# Mutating a nanobody against a nuclear transport factor 2-like protein

The target is a nuclear transport factor 2-like protein from Comatulida.

Target sequence: MTAANPDPSQLLAQQFTGYFYEKFQSNREQLAPLFEETSTMTFEGACFKGREQIMAKLMSLPMNMQRILSTADCQALDNTFFIVFIVGQVKSDDDHPHGFAETFLLKNVNGQISIMNSFFRLILHNV

Starting nanobody, numbered sequentially along the chain: QVQLQESGGGLVQAGGSLRLSCAASGRLIFFPELGWYRQAPGKERELVATITNDGSTNYADSVRGRFTIARDNAKNTVYLQMNSLNPEDTAVYYCNAKIGLKGTSDAFQYWGQGTQVTVSS

Co-folded model of the target and the binder:
Amino acid sequence: MTAANPDPSQLLAQQFTGYFYEKFQSNREQLAPLFEETSTMTFEGACFKGREQIMAKLMSLPMNMQRILSTADCQALDNTFFIVFIVGQVKSDDDHPHGFAETFLLKNVNGQISIMNSFFRLILHNV
Amino acid sequence: QVQLQESGGGLVQAGGSLRLSCAASGRLIFFPELGWYRQAPGKERELVATITNDGSTNYADSVRGRFTIARDNAKNTVYLQMNSLNPEDTAVYYCNAKIGLKGTSDAFQYWGQGTQVTVSS
Repeated sequence: MTAANPDPSQLLAQQFTGYFYEKFQSNREQLAPLFEETSTMTFEGACFKGREQIMAKLMSLPMNMQRILSTADCQALDNTFFIVFIVGQVKSDDDHPHGFAETFLLKNVNGQISIMNSFFRLILHNV
Repeated sequence: QVQLQESGGGLVQAGGSLRLSCAASGRLIFFPELGWYRQAPGKERELVATITNDGSTNYADSVRGRFTIARDNAKNTVYLQMNSLNPEDTAVYYCNAKIGLKGTSDAFQYWGQGTQVTVSS
């Protein structure tokens, strides 16, 4: 029995996740168009609303901060919205890696993907 | 992965017609732009036709009026009807699906393996 092909929304979300991390690490400013004026990001409990606040926060993070080892799950809510849930590790400088969880609500309108919501949390031992 | 599989190619006499089909292993409605491209020996791959979810089409000048692209999202299939074929249409035809990233020129693309069309005089 051959395995069935993966769901298109799952494959697309995996590609989006790879794209996001690559740009975050190599060309972070290029993420700005993906956020809309109504987008929100909760980063370690702090809320950032709109492209300017979100990008200001992302650009404030260490440039050597990289996301390593990640896996993603995806659910299509309908033909427009889907949720991506990511668990992985992040590392800055010579520190040991820390676990993290990140969630995106993605919007696909007329073939263009944007980010409506995101959540980022470090996973700490005593959380 | 999304897999695209072309069919309907073959040998046809000049002036004849062929209908290419491209079946997808996923839901085409998530891919707002679908298209057909072709590559003749020794030439670069070139656009033939595209179609969006809203039904808008675009055709290369060399095929306008002779080729028609259509999509059937319920059957996960995109078609290329090719009429009035001439030897210059001889090429491998590739199915393509795209989804873009807002505000950028970047897109995720998915290609089929291609199907040969040969037009004899």

Every structure and binding outcome here is a computed prediction, and none has been measured in an experiment.

## CDR3 and the neighbouring CDR1

Is binding impaired by G103L/Y110W? Yes, it is predicted to be badly impaired. The binder's Tyr110 starts out against the target's Leu11 and hydrogen-bonded to Gln15, while its Gly103 only grazes the target. The mutant has no reliable pose, so neither larger side chain can be singled out, and the starting design remains the running best.

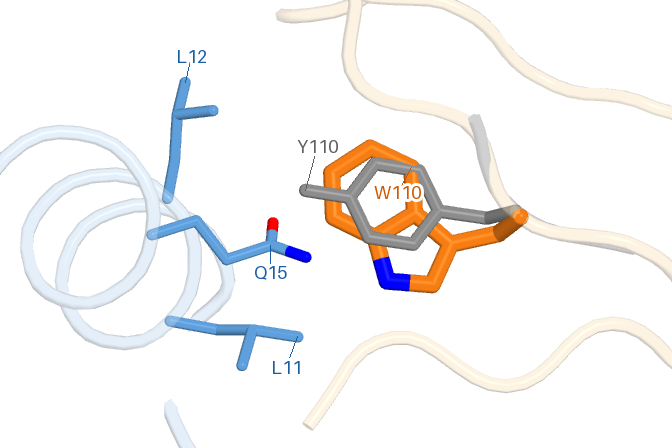
Y110W laid onto the earlier pose near the target's Leu11, Leu12 and Gln15, with the old side chain gray, the new one orange and target residues blue. Each close-up shows one of several predicted models, with close polar atoms joined by dashes; the description keeps to bonds found in a majority of the models.

Does the R27K/F30L mutant hold on to the target more tightly? Seemingly not; its predicted grip stays similar. The binder's Arg27 skims the target's Pro8 and its Phe30 rests on Asn79. Neither replacement keeps a steady contact, which suggests those contacts contribute little. The mutations are not kept.

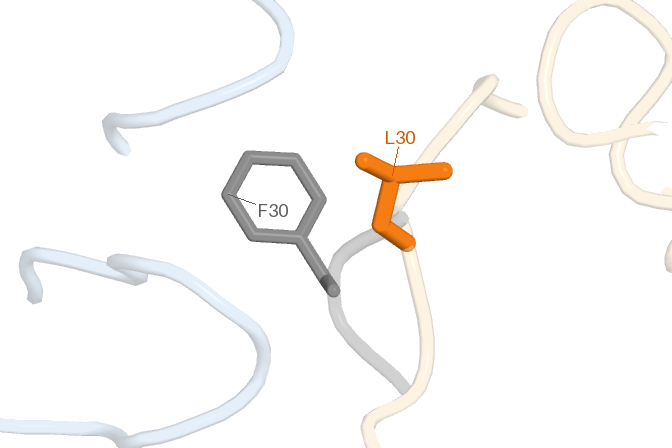
F30L, with the old binder laid onto the new pose and no target residue near enough to draw.

Weaker or stronger: the binder with K102F/F108L? Much weaker, by prediction, with no dependable pose. The binder's Lys102 forms a salt bridge with the target's Glu36 and a backbone hydrogen bond with Ile113. Its Phe108 lies on the target's helical Leu12, Gln15, Phe16 and Tyr19. Losing the charge, the ring or both could be responsible.

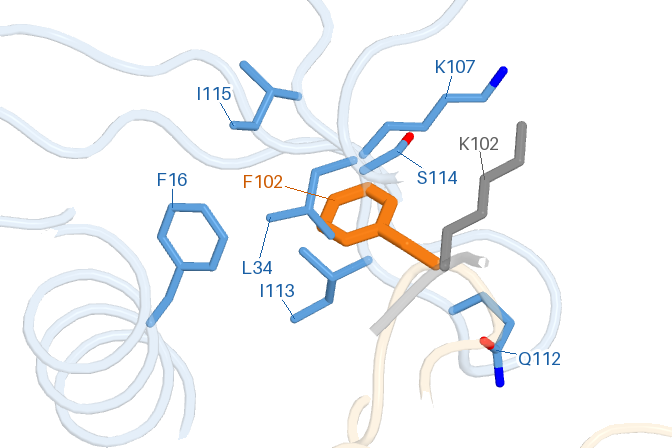
K102F laid onto the earlier pose near the target's Phe16, Leu34, Ile113 and Ser114.

Is P32M/I99S/L101T deleterious to binding? Yes, severely so in the prediction, and no pose is trustworthy. The binder's Pro32 meets the target's Asn110 and Gly111. Its Ile99 and Leu101 flank the target's Ile113, also reaching Leu12 and Leu34 respectively. Small polar side chains probably cover this greasy surface poorly, though losing the rigid proline may matter too.

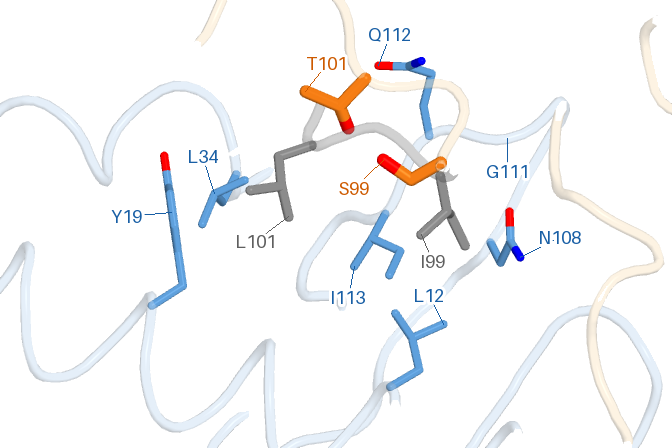
L101T and I99S laid onto the earlier pose near the target's Leu12, Tyr19, Leu34 and Ile113.

How would you categorise G26H/I99T/Y110F: affinity-enhancing, affinity-reducing or affinity-neutral? It is predicted to be affinity-reducing. The binder's Gly26, just brushing the target's Pro8, gains bulk; its Ile99 becomes more polar; and its Tyr110 loses the hydroxyl available to bond with the target's Gln15. With the pose uncertain, the cause stays open.

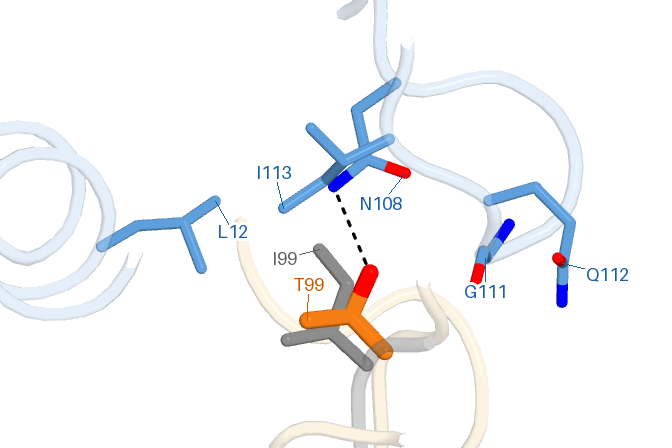
I99T near the target's Leu12, Gly111 and Ile113.

Would P32N/G103K make the binder better? Probably not; the model makes it look worse. The pose shifts, with the binder's Asn32 hydrogen-bonding to the target's Asn108 and its Lys103 lying on Tyr19. However, the binder's Ile99 leaves the target's Gly111 and Ile113, and its Gly100 loses a backbone bond to Gly111. The new contacts apparently do not compensate.

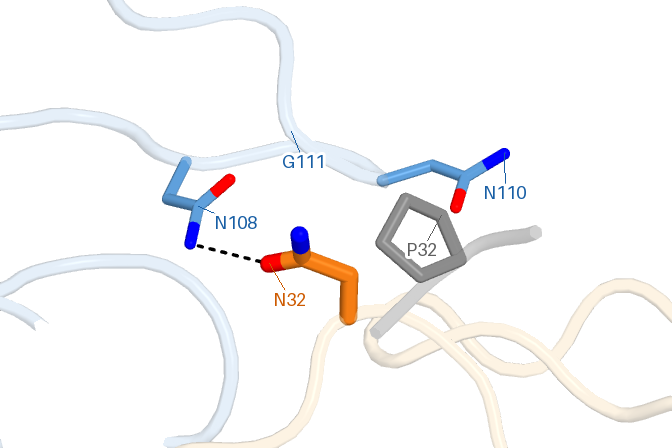
P32N beside the target's Asn108, Asn110 and Gly111.

Is binding impaired by L101Q/K102E/F108N? Yes, heavily, according to a prediction that finds no convincing pose. Two hydrophobic binder side chains that touch the target's Tyr19 become polar. The binder's Lys102 also turns negative, which would be expected to repel its former partner, the target's Glu36.

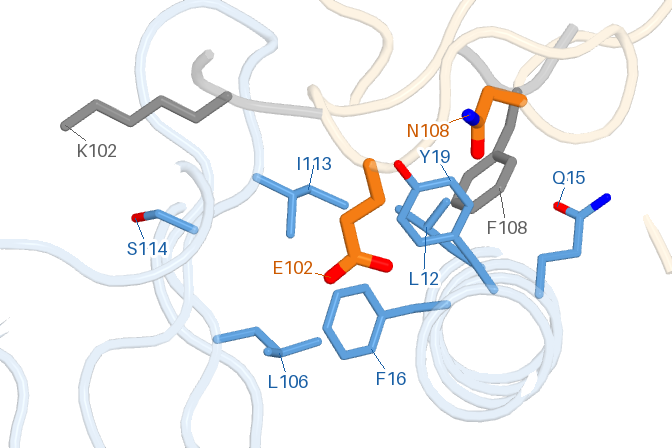
K102E and F108N laid onto the earlier pose near the target's Leu12, Gln15, Phe16, Tyr19 and Ile113.

Does the F108N/Y110L mutant hold on more tightly? Seemingly not; its predicted grip loosens greatly and its placement is uncertain. Both binder rings lying along the target's helix around Gln15 disappear together, plausibly with nothing to make up for them. The starting design is still the running best.

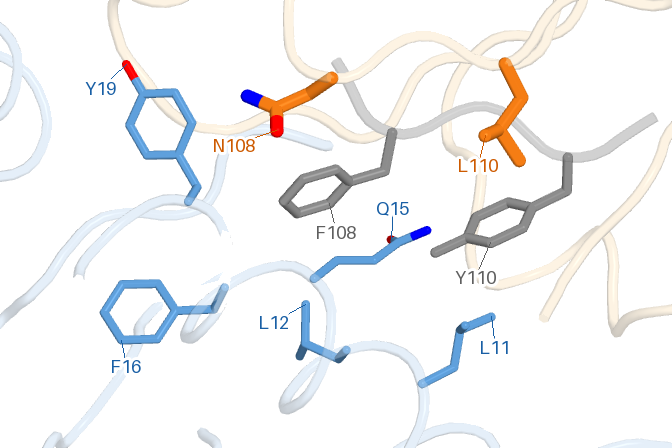
F108N and Y110L near the target's Leu11, Leu12, Gln15, Phe16 and Tyr19.

## CDR1 and the base of CDR3

Weaker or stronger: the binder with F30Y/G100K/F108K? Much stronger, by prediction, and it becomes the running best. The pose shifts. Where the binder's Phe30 rested on the target's Asn79, Tyr30 nestles among Pro8, Ser9, Cys74, Gln75, Ala76 and Phe82 and hydrogen-bonds to the Ala76 backbone. Tyrosine suits such a site, offering a ring for packing and a hydroxyl for bonding.

The binder's Lys100 touches the target's Gln112 and keeps the backbone bond to Ile113, while its Lys108 touches only Gln15. The ring at binder position 108 is thus dispensable in this pose. Tyr30 is the likeliest source of the gain, but it is not tested alone.

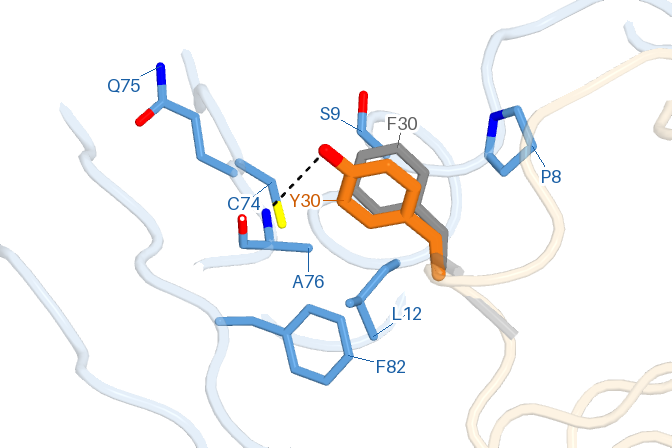
F30Y among the target's Pro8, Ser9, Cys74, Gln75, Ala76 and Phe82, with the old binder laid onto the new pose.

Is F31S/P32S/K102L deleterious to binding? Yes, the predicted harm is large, and no credible pose remains. In the running best, the binder's Phe31 packs against the target's Pro8, and its Pro32 against Gly111 and Ile113. Serines offer little hydrophobic surface in their place, and leucine cannot reproduce the binder's Lys102 salt bridge to the target's Glu36.

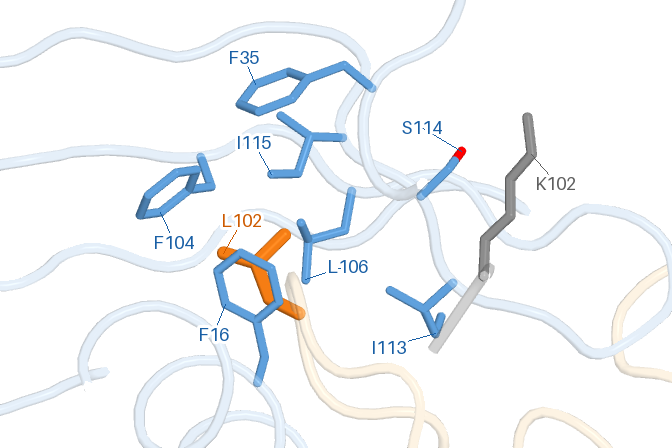
K102L laid onto the earlier pose near the target's Phe16, Phe35, Ile113 and Ser114.

Is I29Y/I99M affinity-enhancing, affinity-reducing or affinity-neutral? Affinity-reducing, the model predicts. The binder's Met99 keeps the contacts Ile99 now makes with the target's Leu11, Leu12 and Gln15. Its Tyr29, however, lies on the target's Asn79 instead of Ala76, and neighbouring Tyr30 loses Gln75. The larger ring may disturb how CDR1 sits.

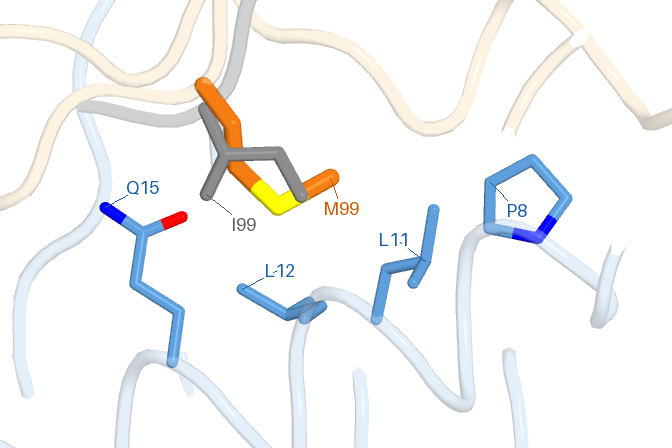
I99M beside the target's Pro8, Leu11, Leu12 and Gln15.

Would G26V/K100G make the binder better? Probably, yes; predicted binding improves, and this is the new running best. The binder's Val26 rests on the target's Pro8, which glycine hardly reached. Restoring its Gly100 gives up side-chain contact with the target's Gln112 but preserves the backbone bond to Ile113.

Elsewhere, the binder's Glu33 reaches the target's Gly111, its Lys102 reaches Val109, and its Asp106 hydrogen-bonds to Gln15. Added hydrophobic contact, a closer-fitting CDR3 or both may explain the gain.

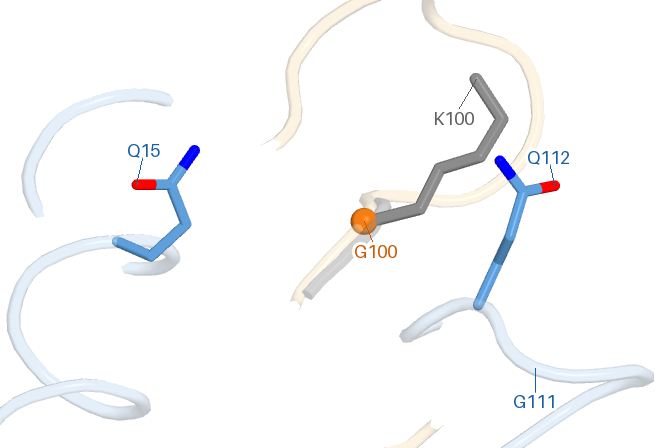
K100G near the target's Gln15, Gly111 and Gln112.

Is binding impaired by I29T/F31L? Yes, sharply, in the prediction. The binder's Ile29 packs against the target's Ala76, and its Phe31 against Pro8 and Leu11; the smaller replacements only graze the surface. The binder's Tyr30 also loses the target's Gln75, and its Ile99 loses Leu12, suggesting that these CDR1 side chains support their neighbours' fit.

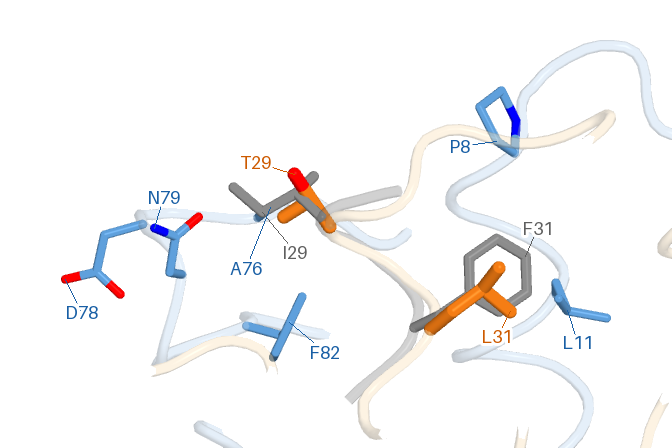
I29T and F31L near the target's Pro8, Leu11, Ala76, Asn79 and Phe82.

Does the F31Y/E33L/D106G mutant hold on more tightly? Seemingly not; its modelled grip is far looser. The binder's Leu33 touches the target's Gly111 as Glu33 did, but its Tyr31 scarcely meets Pro8 and Leu11, perhaps because a hydroxyl fits poorly at this nonpolar spot. Its Gly106 also forfeits the aspartate's hydrogen bond to the target's Gln15 and contact with Tyr19.

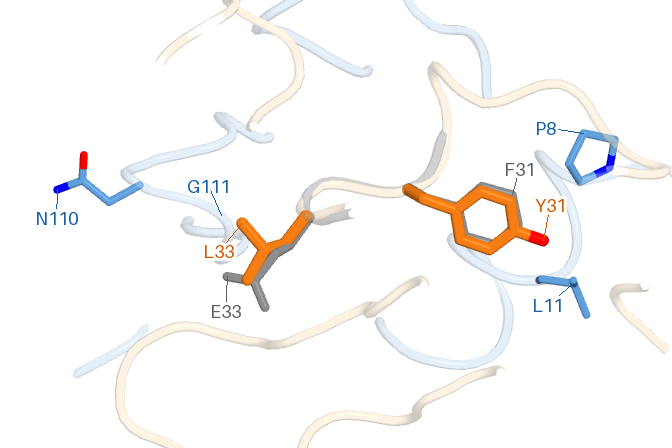
F31Y and E33L near the target's Pro8, Leu11, Asn110 and Gly111.

## Along CDR3

Weaker or stronger: the binder with G100V/Y110F? Much weaker, as modelled. The binder's Phe110 touches the target's Leu11 just as tyrosine did, and its Val100 keeps the Ile113 backbone bond while adding contact with Gln112. Yet the binder's Phe31 loses the target's Leu11, its Lys102 loses Val109, and its Asp106 no longer bonds to Gln15. A branched side chain replacing glycine may nudge the loop out of place.

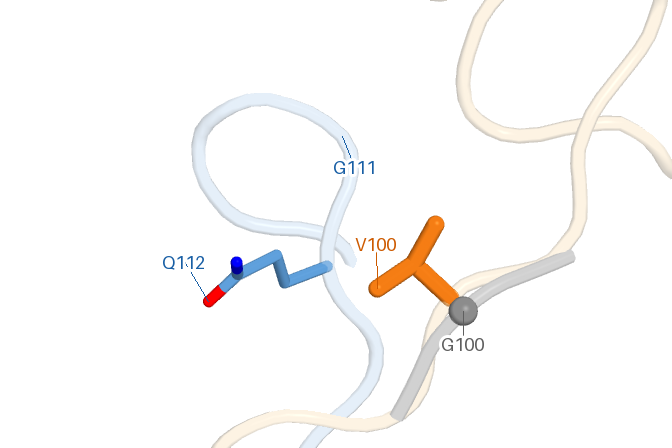
G100V beside the target's Gly111 and Gln112.

Is V26E/K102R/K108T deleterious to binding? Yes, it is predicted to be very damaging. The binder's Glu26 still touches the target's Pro8, its Arg102 retains the Glu36 salt bridge, and its Thr108 hydrogen-bonds to Gln15, so these contacts hardly explain the drop. The damage may be indirect, since the binder's Asp106 loses both Gln15 and Tyr19 of the target.

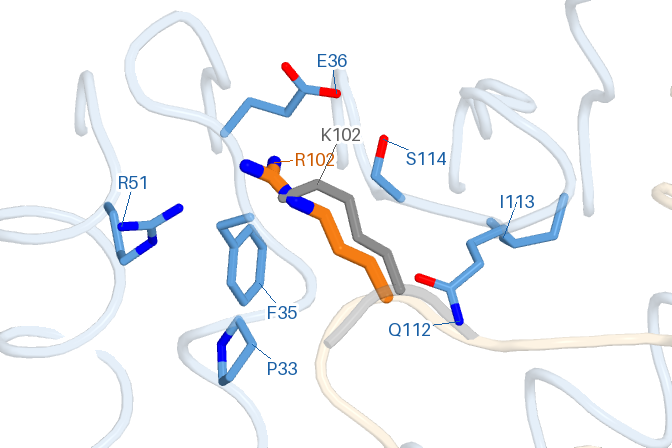
K102R near the target's Pro33, Glu36, Arg51, Ile113 and Ser114.

Where does G100D/D106S fall: affinity-enhancing, affinity-reducing or affinity-neutral? Its predicted effect is affinity-reducing. The binder's Asp100 gains a hydrogen bond to the target's Gln112, but its Ser106 makes no lasting contact where aspartate held Gln15 and Tyr19. The binder's Phe31 and Lys102 again lose the target's Leu11 and Val109, consistent with position 100 fitting best without a side chain.

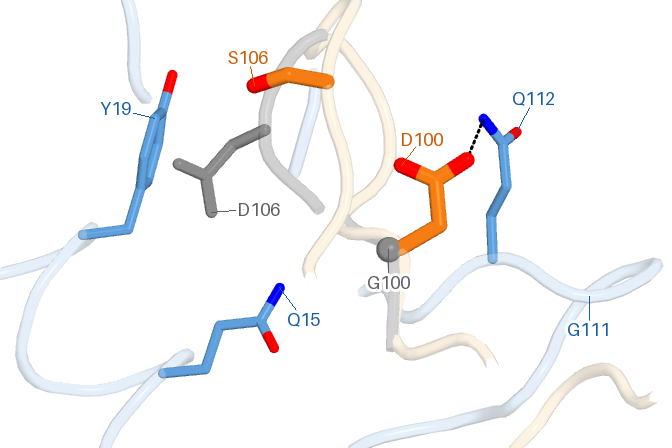
G100D and D106S near the target's Gln15, Tyr19, Gly111 and Gln112.

## CDR2 and the end of CDR3

Would D54Y/Y110W make the binder better? Probably, yes; it is predicted to bind better and becomes the running best. The binder's Asp54 had no steady contact, whereas Tyr54 lies against the target's Asn79, Thr80 and Asn108 and hydrogen-bonds to the Asn110 backbone. Next door, the binder's Asn53 gains a hydrogen bond to the target's Asn108.

The binder's Trp110 simply maintains contact with the target's Leu11, while its Lys108 loses Gln15. The gain therefore probably comes from CDR2, though neither mutation is isolated. Y110W also appeared in the much weaker first mutant, so a mutation cannot be judged apart from its companions and pose.

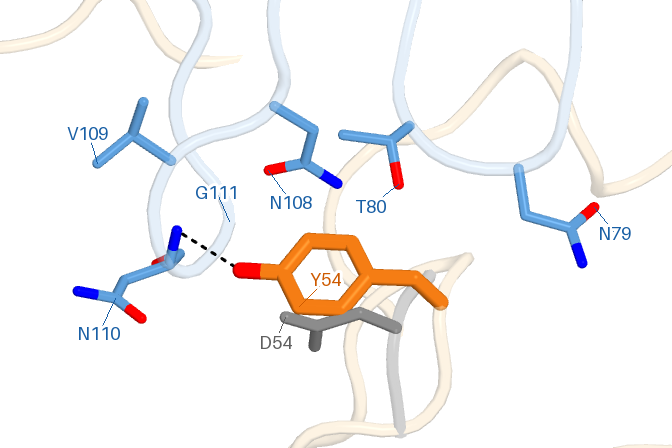
D54Y beside the target's Asn79, Thr80, Asn108 and Asn110.

## What this target wants from a binder

The best design overall carries G26V/F30Y/D54Y/F108K/Y110W. It has a confidently modelled interface and is predicted to bind far better than the starting nanobody.

Its sequence: QVQLQESGGGLVQAGGSLRLSCAASVRLIYFPELGWYRQAPGKERELVATITNYGSTNYADSVRGRFTIARDNAKNTVYLQMNSLNPEDTAVYYCNAKIGLKGTSDAKQWWGQGTQVTVSS

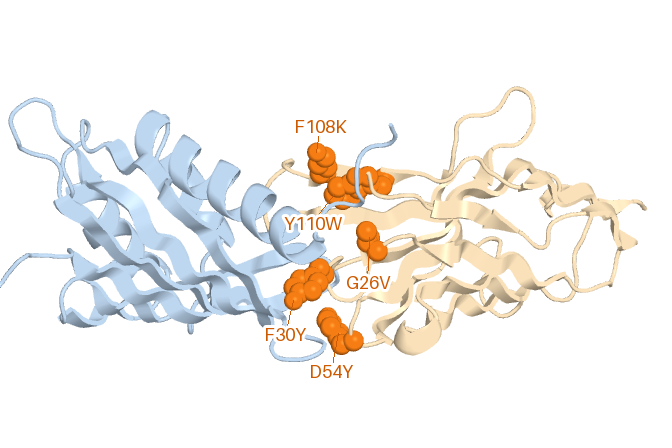
The whole final complex, with the target pale blue, the binder pale orange and side chains that differ from the start as orange spheres.

In CDR1, the predictions favor a tyrosine at binder position 30, packed between the target's helix at Pro8 and strand at Ala76 and bonded to the strand's backbone. They favor nonpolar support around it: Val26 and Phe31 on the target's Pro8, Ile29 on Ala76, and Pro32 on Gly111 and Ile113. In CDR2, they favor a tyrosine at position 54 that can both pack and hydrogen-bond among the target's polar loops.

In CDR3, they favor the binder's hydrophobic Ile99 and Leu101 against the target's Leu12, Phe16 and Tyr19, with Gly100 and Lys102 bonding backbone to backbone with the target's Ile113. The binder's Lys102 supplies a positive charge for the target's Glu36, its Asp106 a hydrogen bond for Gln15, and its position 110 an aromatic ring for Leu11.

The predictions disfavor shrinking the binder's hydrophobic side chains or making them polar at 29, 31, 99 and 101, adding a side chain at 100 in the final pose, and replacing Lys102 or Asp106. Because these mutations always came in combination, each preference is an inference, and a new contact appears worthwhile only when the surrounding fit survives.